Q: What chemical problem does this site on the Caulobacter MmcQ/YjbR family DNA-binding protein pose?

A: Acidic and basic side chains lie among aromatic rings, alanines and exposed backbone, so a binder must reconcile charge pairing with packing. Nothing here is measured: structures and outcomes alike are computed predictions.

Q: The target sequence is: MTPEAFRKLVLSFPRAREREVLGTREYRVRDRAFATWGWPQDGWITVKVPASEQEAFIRRYAACQSIPGRPGVMRLYLADVEENDIRPVVDAAWKLAVALD

The starting antibody Fv is: VH: EVQLQESGPSLVKPSQTLSLTCSVTGDSITSGRWSWIRKFPGNKLEYMGYIKYDGKTSYHPSLKSRISITRDTSKNQYYLQLNSVTTEDTATYYCARDLLAYWGQGTSVTVSS VL: DIVLTQSPATLSVTPGDSVSLSCRASQSIQDVLHWYQQKSHESPRLLIKYGSSLFSGIPSRFSGSGSGTDFTLSINSVETEDFGMYFCQQQYSKPFTFGGGTKLEIK

This is the structural model for those sequences.
Amino acid sequence: MTPEAFRKLVLSFPRAREREVLGTREYRVRDRAFATWGWPQDGWITVKVPASEQEAFIRRYAACQSIPGRPGVMRLYLADVEENDIRPVVDAAWKLAVALD
Amino acid sequence: EVQLQESGPSLVKPSQTLSLTCSVTGDSITSGRWSWIRKFPGNKLEYMGYIKYDGKTSYHPSLKSRISITRDTSKNQYYLQLNSVTTEDTATYYCARDLLAYWGQGTSVTVSS
Amino acid sequence: DIVLTQSPATLSVTPGDSVSLSCRASQSIQDVLHWYQQKSHESPRLLIKYGSSLFSGIPSRFSGSGSGTDFTLSINSVETEDFGMYFCQQQYSKPFTFGGGTKLEIK
Repeated sequence: MTPEAFRKLVLSFPRAREREVLGTREYRVRDRAFATWGWPQDGWITVKVPASEQEAFIRRYAACQSIPGRPGVMRLYLADVEENDIRPVVDAAWKLAVALD
Repeated sequence: EVQLQESGPSLVKPSQTLSLTCSVTGDSITSGRWSWIRKFPGNKLEYMGYIKYDGKTSYHPSLKSRISITRDTSKNQYYLQLNSVTTEDTATYYCARDLLAYWGQGTSVTVSS
Repeated sequence: DIVLTQSPATLSVTPGDSVSLSCRASQSIQDVLHWYQQKSHESPRLLIKYGSSLFSGIPSRFSGSGSGTDFTLSINSVETEDFGMYFCQQQYSKPFTFGGGTKLEIK
């Protein structure tokens, strides 16, 4: 999927906002980041889901990778994912960010 | 668990159209990316193309004039058509999903008069 | 087109040996490089994704390293079930391409 389609998808979630940080784009709700574009480099995204759900997503979607030392954070090469596959992952990340008060 | 199964003729005459079916169980083809790959004699693999969840396709440039990938979402099947085949199209054909994490068993197709 | 060159073409080993298989890309592909195993009369199976990420259900004796143009698949203590063909594949740039393969065979 394209970077513009990813941006549109993430910003479709209630109160999601984009912030540019050190050449990356960070997607936040209530000051909690749940997704990024551009880390570790262009073409990559990260999504932060509950650590308890991470392994199920990795088994379900071959494009998901864990990041050592960052529980719940997955990275994906955006060109390898489709909107209908990534939407449940983004939804889980958004729900986590909303629920952490 | 996602399972893919190829079906179609094992012998096709030159100049005819090769038509193959991939039957998918355990997940819906209305998500992800669904591919056709072939393996020539001599262990050479070629990524032929894919169809996405939204019906859009991408084809290998060398095949673009002859290839068509289509689907029937009600049957959870997607299809390969390769027109005007030659003996050089003799291969084992695989259907696969996503990063090629799930493959069908493969179907051997010989193009011969 | 991005050419992936695998070496050696054939590697003859005894069970218990540790081995490394090479895949070199004609240009940088970041780490968008995947490794597959194919045994006789079987379909390919994904071993390593994105250069170094072990796929679910693959034994930990398999590992991958490298980025850019030079990639290595390592098998620590080869088992009899490991003999077969190994392919690398890039999905960085279309058309997506495979390497020519390395045959791992019993000595």

How are residues named?

A: H: and L: mark the binder's heavy and light chains, numbered sequentially rather than by an antibody scheme. Unprefixed residues are the target's. The template is the best design so far.

Q: In the first round, does H:L99P + L:Y50F gain or lose affinity?

A: It is predicted to lose a great deal. In the template, H:L99 in CDR-H3 packs against A62, A63 and D80, while L:Y50 in CDR-L2 lies against W44, A63, Q65 and Y77 and hydrogen-bonds to D80. Proline constrains the backbone and phenylalanine lacks the hydroxyl. Either could matter, and the variant cannot be placed reliably.

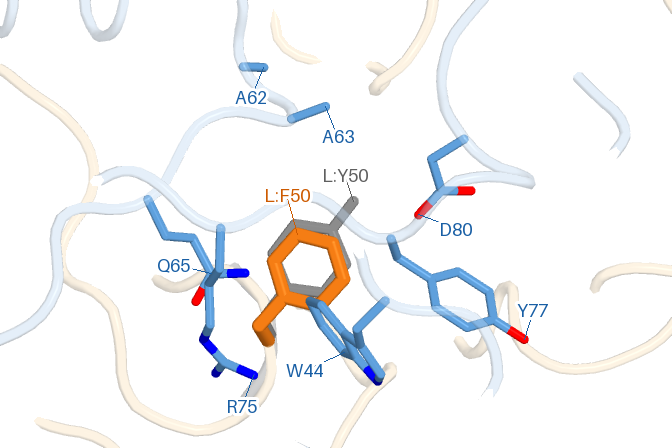
L:Y50F overlaid on the template pose near W44, Y77 and D80, with the old side chain gray, the new one orange and target residues blue. In every panel, a dashed line is a polar contact in that particular model; the text counts only contacts that most of the models share.

Q: Does L:Y50L alone weaken or strengthen binding?

A: It weakens predicted binding sharply, leaving no dependable pose. Leucine has neither ring nor hydroxyl, which suggests the site wants tyrosine's flat surface, its bond to D80, or both.

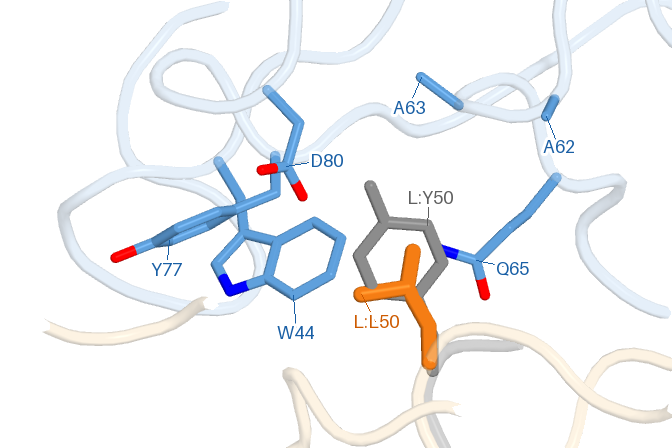
L:Y50L overlaid on the template pose near W44, Q65, Y77 and D80.

Q: Does H:D27L + H:Y53P hold onto the target as well as before?

A: Yes, about as well in the model. CDR-H1 gives up the H:D27 salt bridge to R60. In CDR-H2, proline keeps the tyrosine's contact with E82 but not N84, and H:K52 loses its salt bridge to E82. These losses seem tolerable, but the template stays.

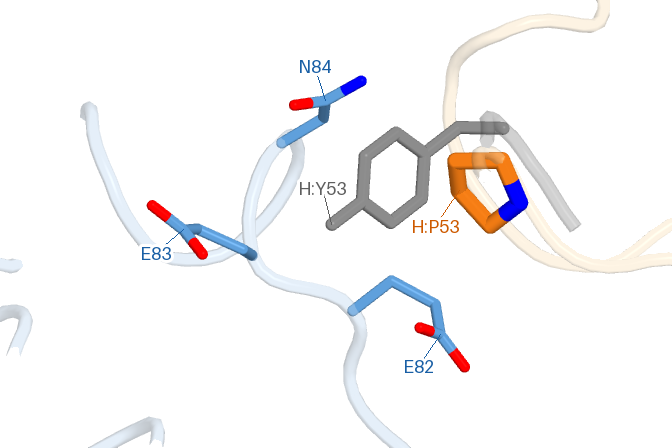
H:Y53P beside E82 and N84.

Q: What happens to affinity with H:S31E + H:G32N?

A: Predicted affinity falls, and the pose is uncertain. In CDR-H1, H:S31 grazes N84 and D85, and the H:G32 backbone hydrogen-bonds to D85. Glutamate may repel D85, or asparagine may not fit where glycine does.

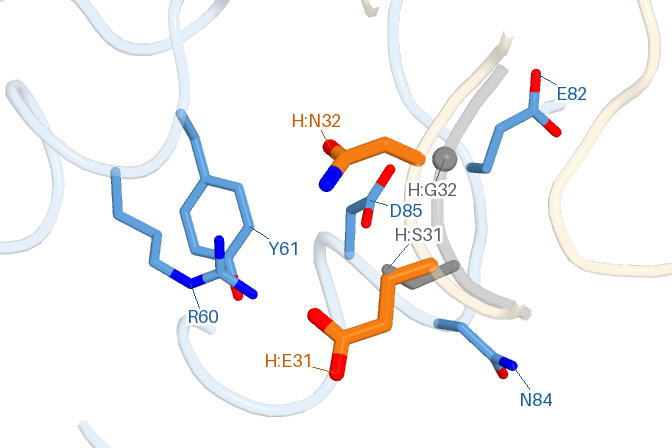
H:S31E + H:G32N overlaid on the template pose near N84 and D85.

Q: Is binding weaker or stronger with H:D98T + H:L99W + L:D31W?

A: Weaker, by prediction, with no trustworthy pose. Threonine removes a negative charge near D85, which looks helpful. However, tryptophans replace both the compact H:L99 and L:D31, which packs against W44 and pairs with R75 from CDR-L1. Crowding or the missing salt bridge could be responsible.

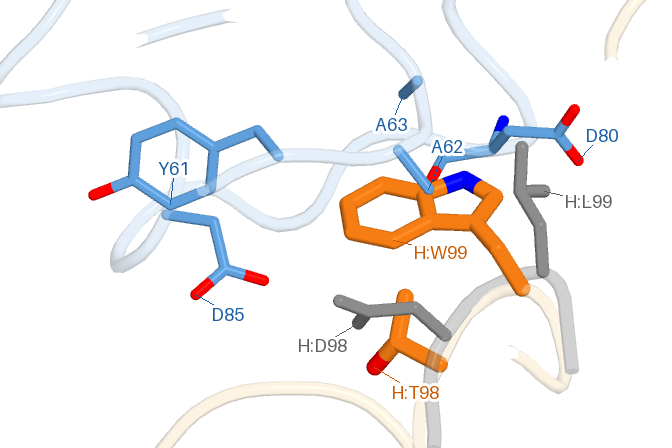
H:D98T + H:L99W near A62, A63, D80 and D85.

Q: Does H:K52R + H:L99R + L:Y50W keep its grip?

A: No, the modelled grip is far poorer and the placement unresolved. Arginine preserves the charge facing E82 but changes its shape, H:L99R brings charge against alanines, and L:Y50W trades the hydroxyl for bulk. The effects cannot be separated.

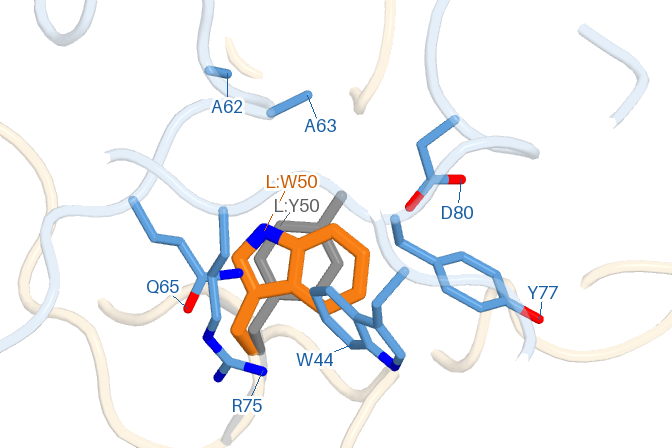
L:Y50W overlaid on the template pose near W44, Y77 and D80.

Q: Does L:Q91R gain or lose affinity?

A: It gains predicted affinity and becomes the template. This CDR-L3 position's hydrogen bond to D80 turns into a salt bridge. The charge pairing apparently outweighs a lost hydrogen bond from H:Y102 to the R59 backbone.

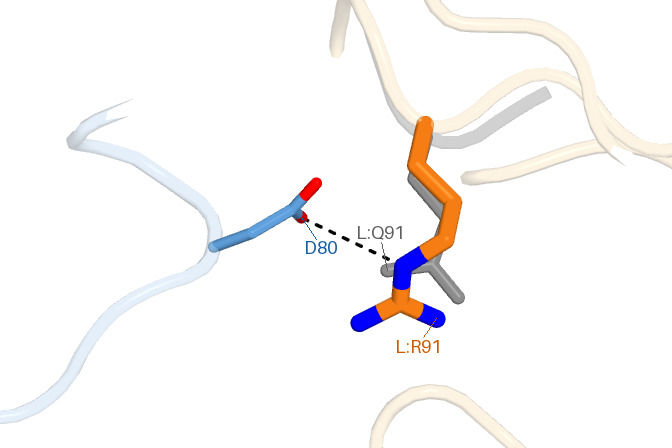
L:Q91R beside D80.

Q: Does H:I29K + H:Y53S + L:P95L weaken or strengthen binding?

A: It strengthens computed binding, and all three edits carry forward. Where isoleucine had no steady contact, H:K29 in CDR-H1 lies against R60 and Y61 and hydrogen-bonds to the R60 backbone. Serine gives up the tyrosine's packing on E82 and N84, and L:L95, like the proline, has no lasting target contact. H:D98 gains a bond to the A62 backbone, while H:T30 loses one to N84. No single edit can be credited.

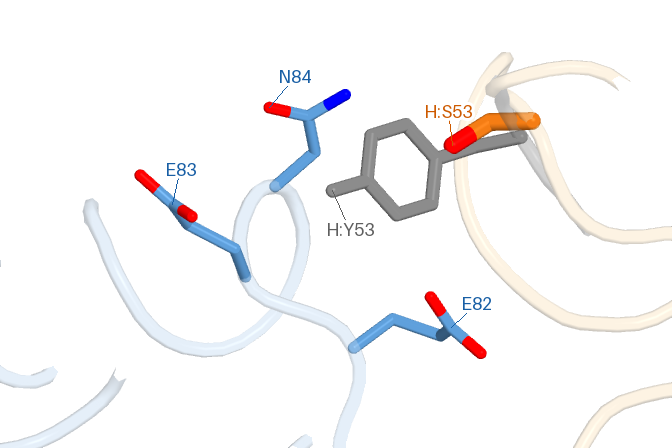
H:Y53S near E82 and N84.

Q: Does L:V32T + L:S93N hold on as well as before?

A: Yes, and the prediction is better still, making it the template. Threonine in CDR-L1 packs against Y77 as valine did, and neither residue at L:93 steadily touches the target. H:R33 gains a salt bridge to D80, so the benefit may be indirect.

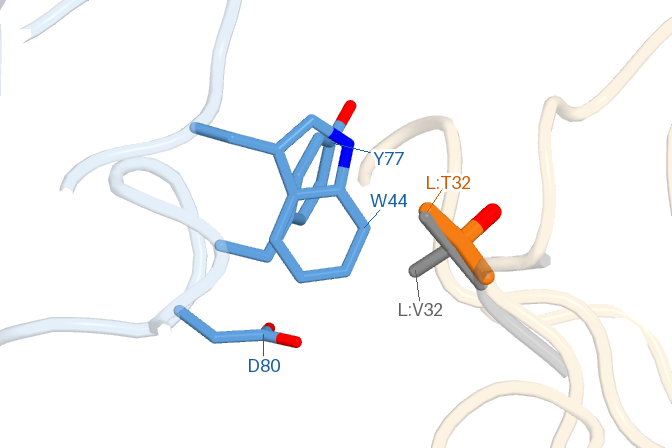
L:V32T among W44, Y77 and D80.

Q: How does affinity respond to H:K52F?

A: Predicted affinity drops steeply. Lysine packs against E82 and pairs with its charge, whereas phenylalanine lies against R59 and R60 in a different pose. The third round tolerated losing that salt bridge, so a bulky, nonpolar ring at this acidic spot may be part of the trouble.

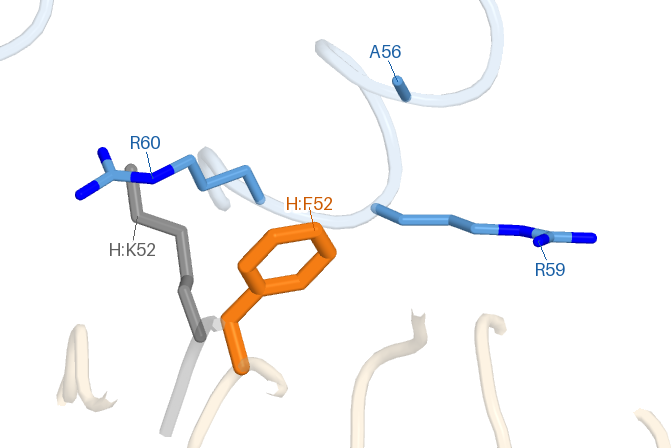
H:K52F near R59 and R60, with the old binder overlaid on the new pose.

Q: Does H:D98N + L:S53T + L:Y92M weaken or strengthen binding?

A: It is predicted to weaken it. H:N98 keeps the bond to the A62 backbone and adds one to that of R60. L:T53 hydrogen-bonds to Q65 where serine only packed, and L:M92 retains the backbone bond to Y77. These contacts do not explain the loss.

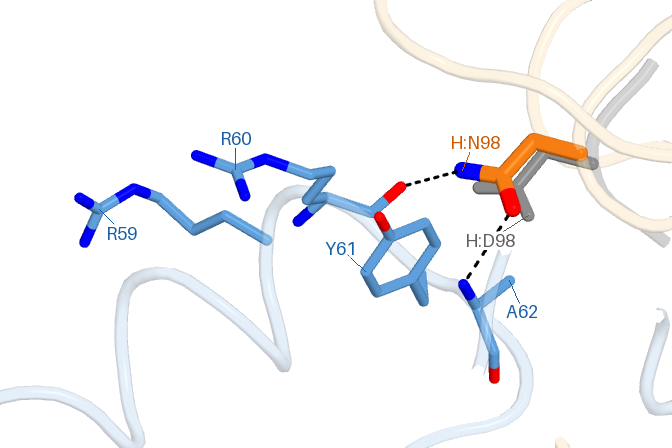
H:D98N beside R60, Y61 and A62.

Q: Does H:G55D + L:S53T + L:Y92M hold on as well as the template?

A: Yes, the modelled hold is similar, and the template stays. H:55 has no steady target contact either way. L:T53 again bonds to Q65, while L:M92 now only brushes Y77. The light-chain pair is thus tolerated in this company.

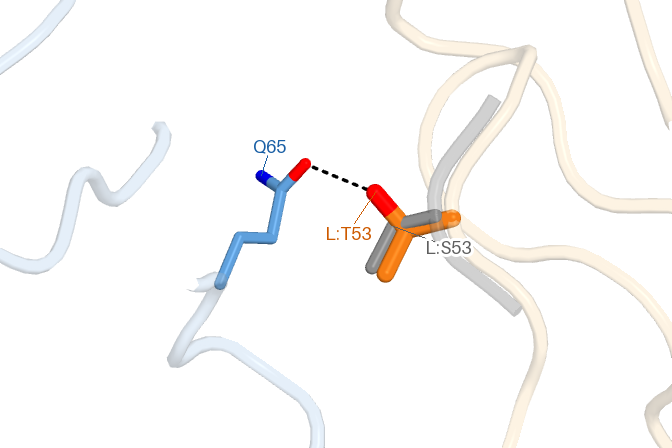
L:S53T beside Q65.

Q: Does H:K29L gain or lose affinity?

A: It loses heavily in the prediction. In the current template the lysine only skims R60, Y61 and D85, and leucine makes no steady contact. Yet the H:S31 bond to D85 and the H:D98 bond to A62 disappear, and H:D98 sits close to D85 again. Lysine's charge may offset these acids and help position the loops.

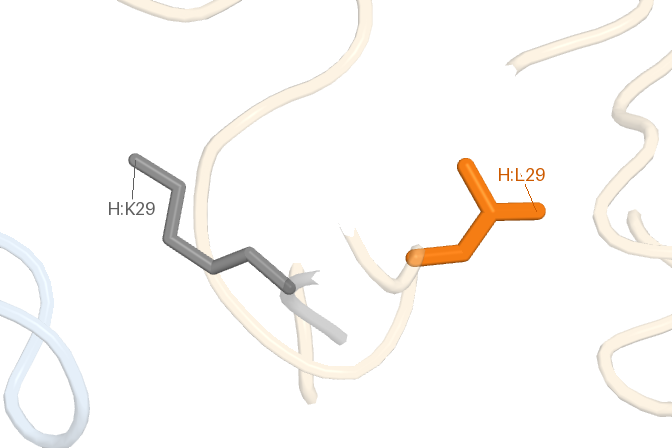
H:K29L, with the old binder overlaid on the new pose and no target residue near enough to draw.

Q: Is binding weaker or stronger with H:D98N + L:I29V?

A: Neither; predicted binding is steady, so the template remains. Asparagine again adds a bond to the R60 backbone, L:29 stays off the interface, and L:Y50 loses its packing with Y77. Extra hydrogen bonds need not improve a design.

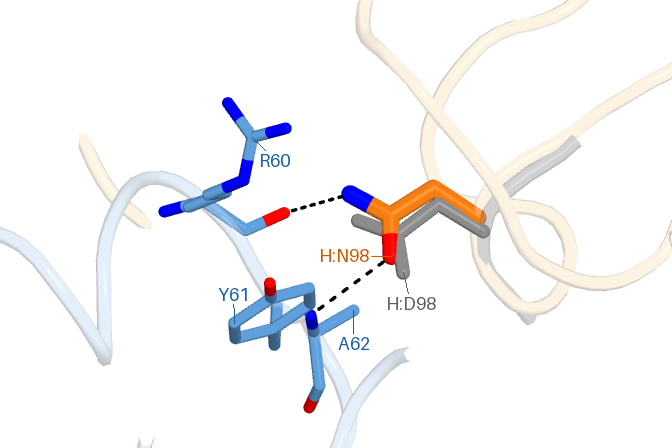
H:D98N near R60, Y61 and A62.

Q: Does L:Q30N + L:K49L keep its hold?

A: No, it is expected to hold far less well. The shorter asparagine in CDR-L1 loses glutamine's hydrogen bonds to W44 and the D42 backbone. At framework position L:49, leucine still touches A62 but cannot replace lysine's bonds to the A62 and C64 backbone. Reach and polarity probably matter, though neither edit is isolated.

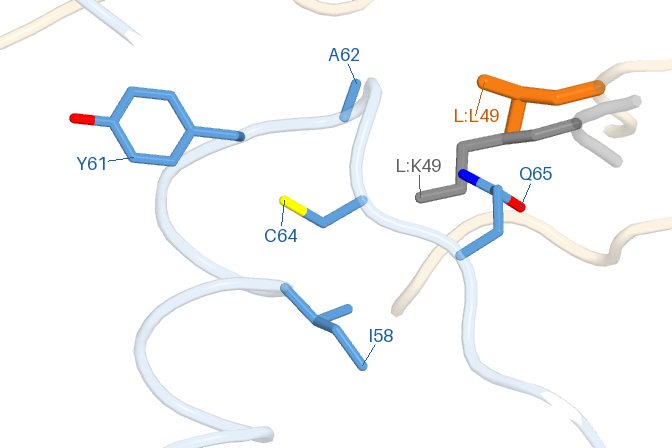
L:K49L near A62, C64 and Q65.

Q: Does H:S31N + L:F96V gain or lose affinity?

A: Neither; computed affinity is conserved, and the template stands. The H:S31 bond to D85 goes, but the H:G32 backbone supplies one, perhaps compensating. Valine drops phenylalanine's faint contact with D80, and H:R33 loses its salt bridge there.

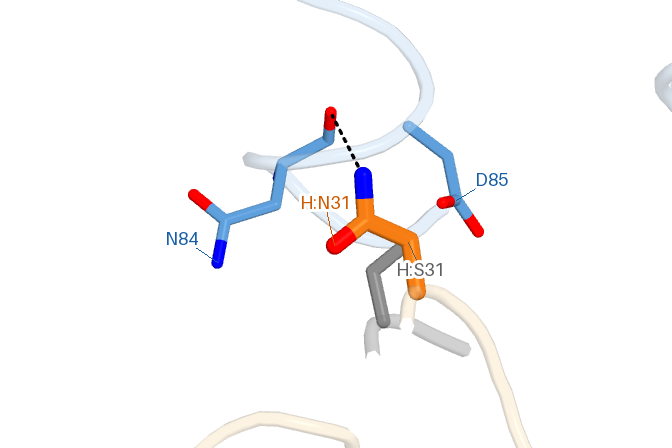
H:S31N beside N84 and D85.

Q: Which design is best overall?

A: The ninth round's, carrying H:I29K + H:Y53S + L:V32T + L:Q91R + L:S93N + L:P95L. It is predicted to bind far better than the start, with a confidently modelled interface.

Its sequence is: VH: EVQLQESGPSLVKPSQTLSLTCSVTGDSKTSGRWSWIRKFPGNKLEYMGYIKSDGKTSYHPSLKSRISITRDTSKNQYYLQLNSVTTEDTATYYCARDLLAYWGQGTSVTVSS VL: DIVLTQSPATLSVTPGDSVSLSCRASQSIQDTLHWYQQKSHESPRLLIKYGSSLFSGIPSRFSGSGSGTDFTLSINSVETEDFGMYFCQQRYNKLFTFGGGTKLEIK

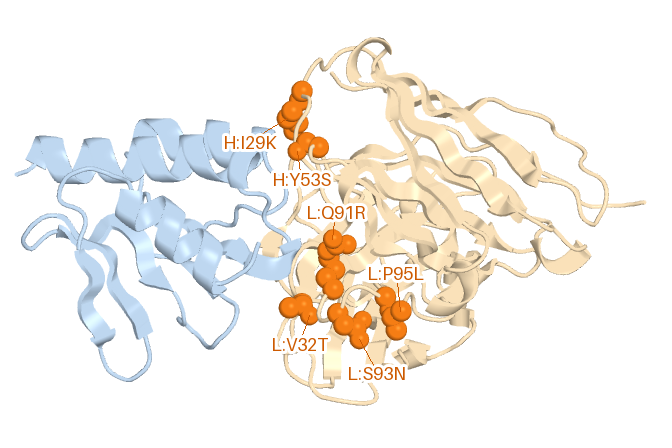
The final complex, with the target pale blue, the binder pale orange and the changed side chains as orange spheres.

Q: What does this target want from a binder?

A: The predictions favor positive side chains facing D80 and E82, at L:R91, H:R33 and H:K52, plus lysine at H:29. They favor tyrosine at L:50, combining aromatic packing with a bond to D80. On evidence from combined edits only, they also favor keeping leucine at H:99 against A62 and A63, aspartate at L:31 opposite R75, and the long hydrogen-bond donors L:Q30 and L:K49. H:53 tolerates smaller residues. They disfavor nonpolar replacements for the interface lysines, stripping L:50 of its ring and hydroxyl, and probably added bulk beside the alanines.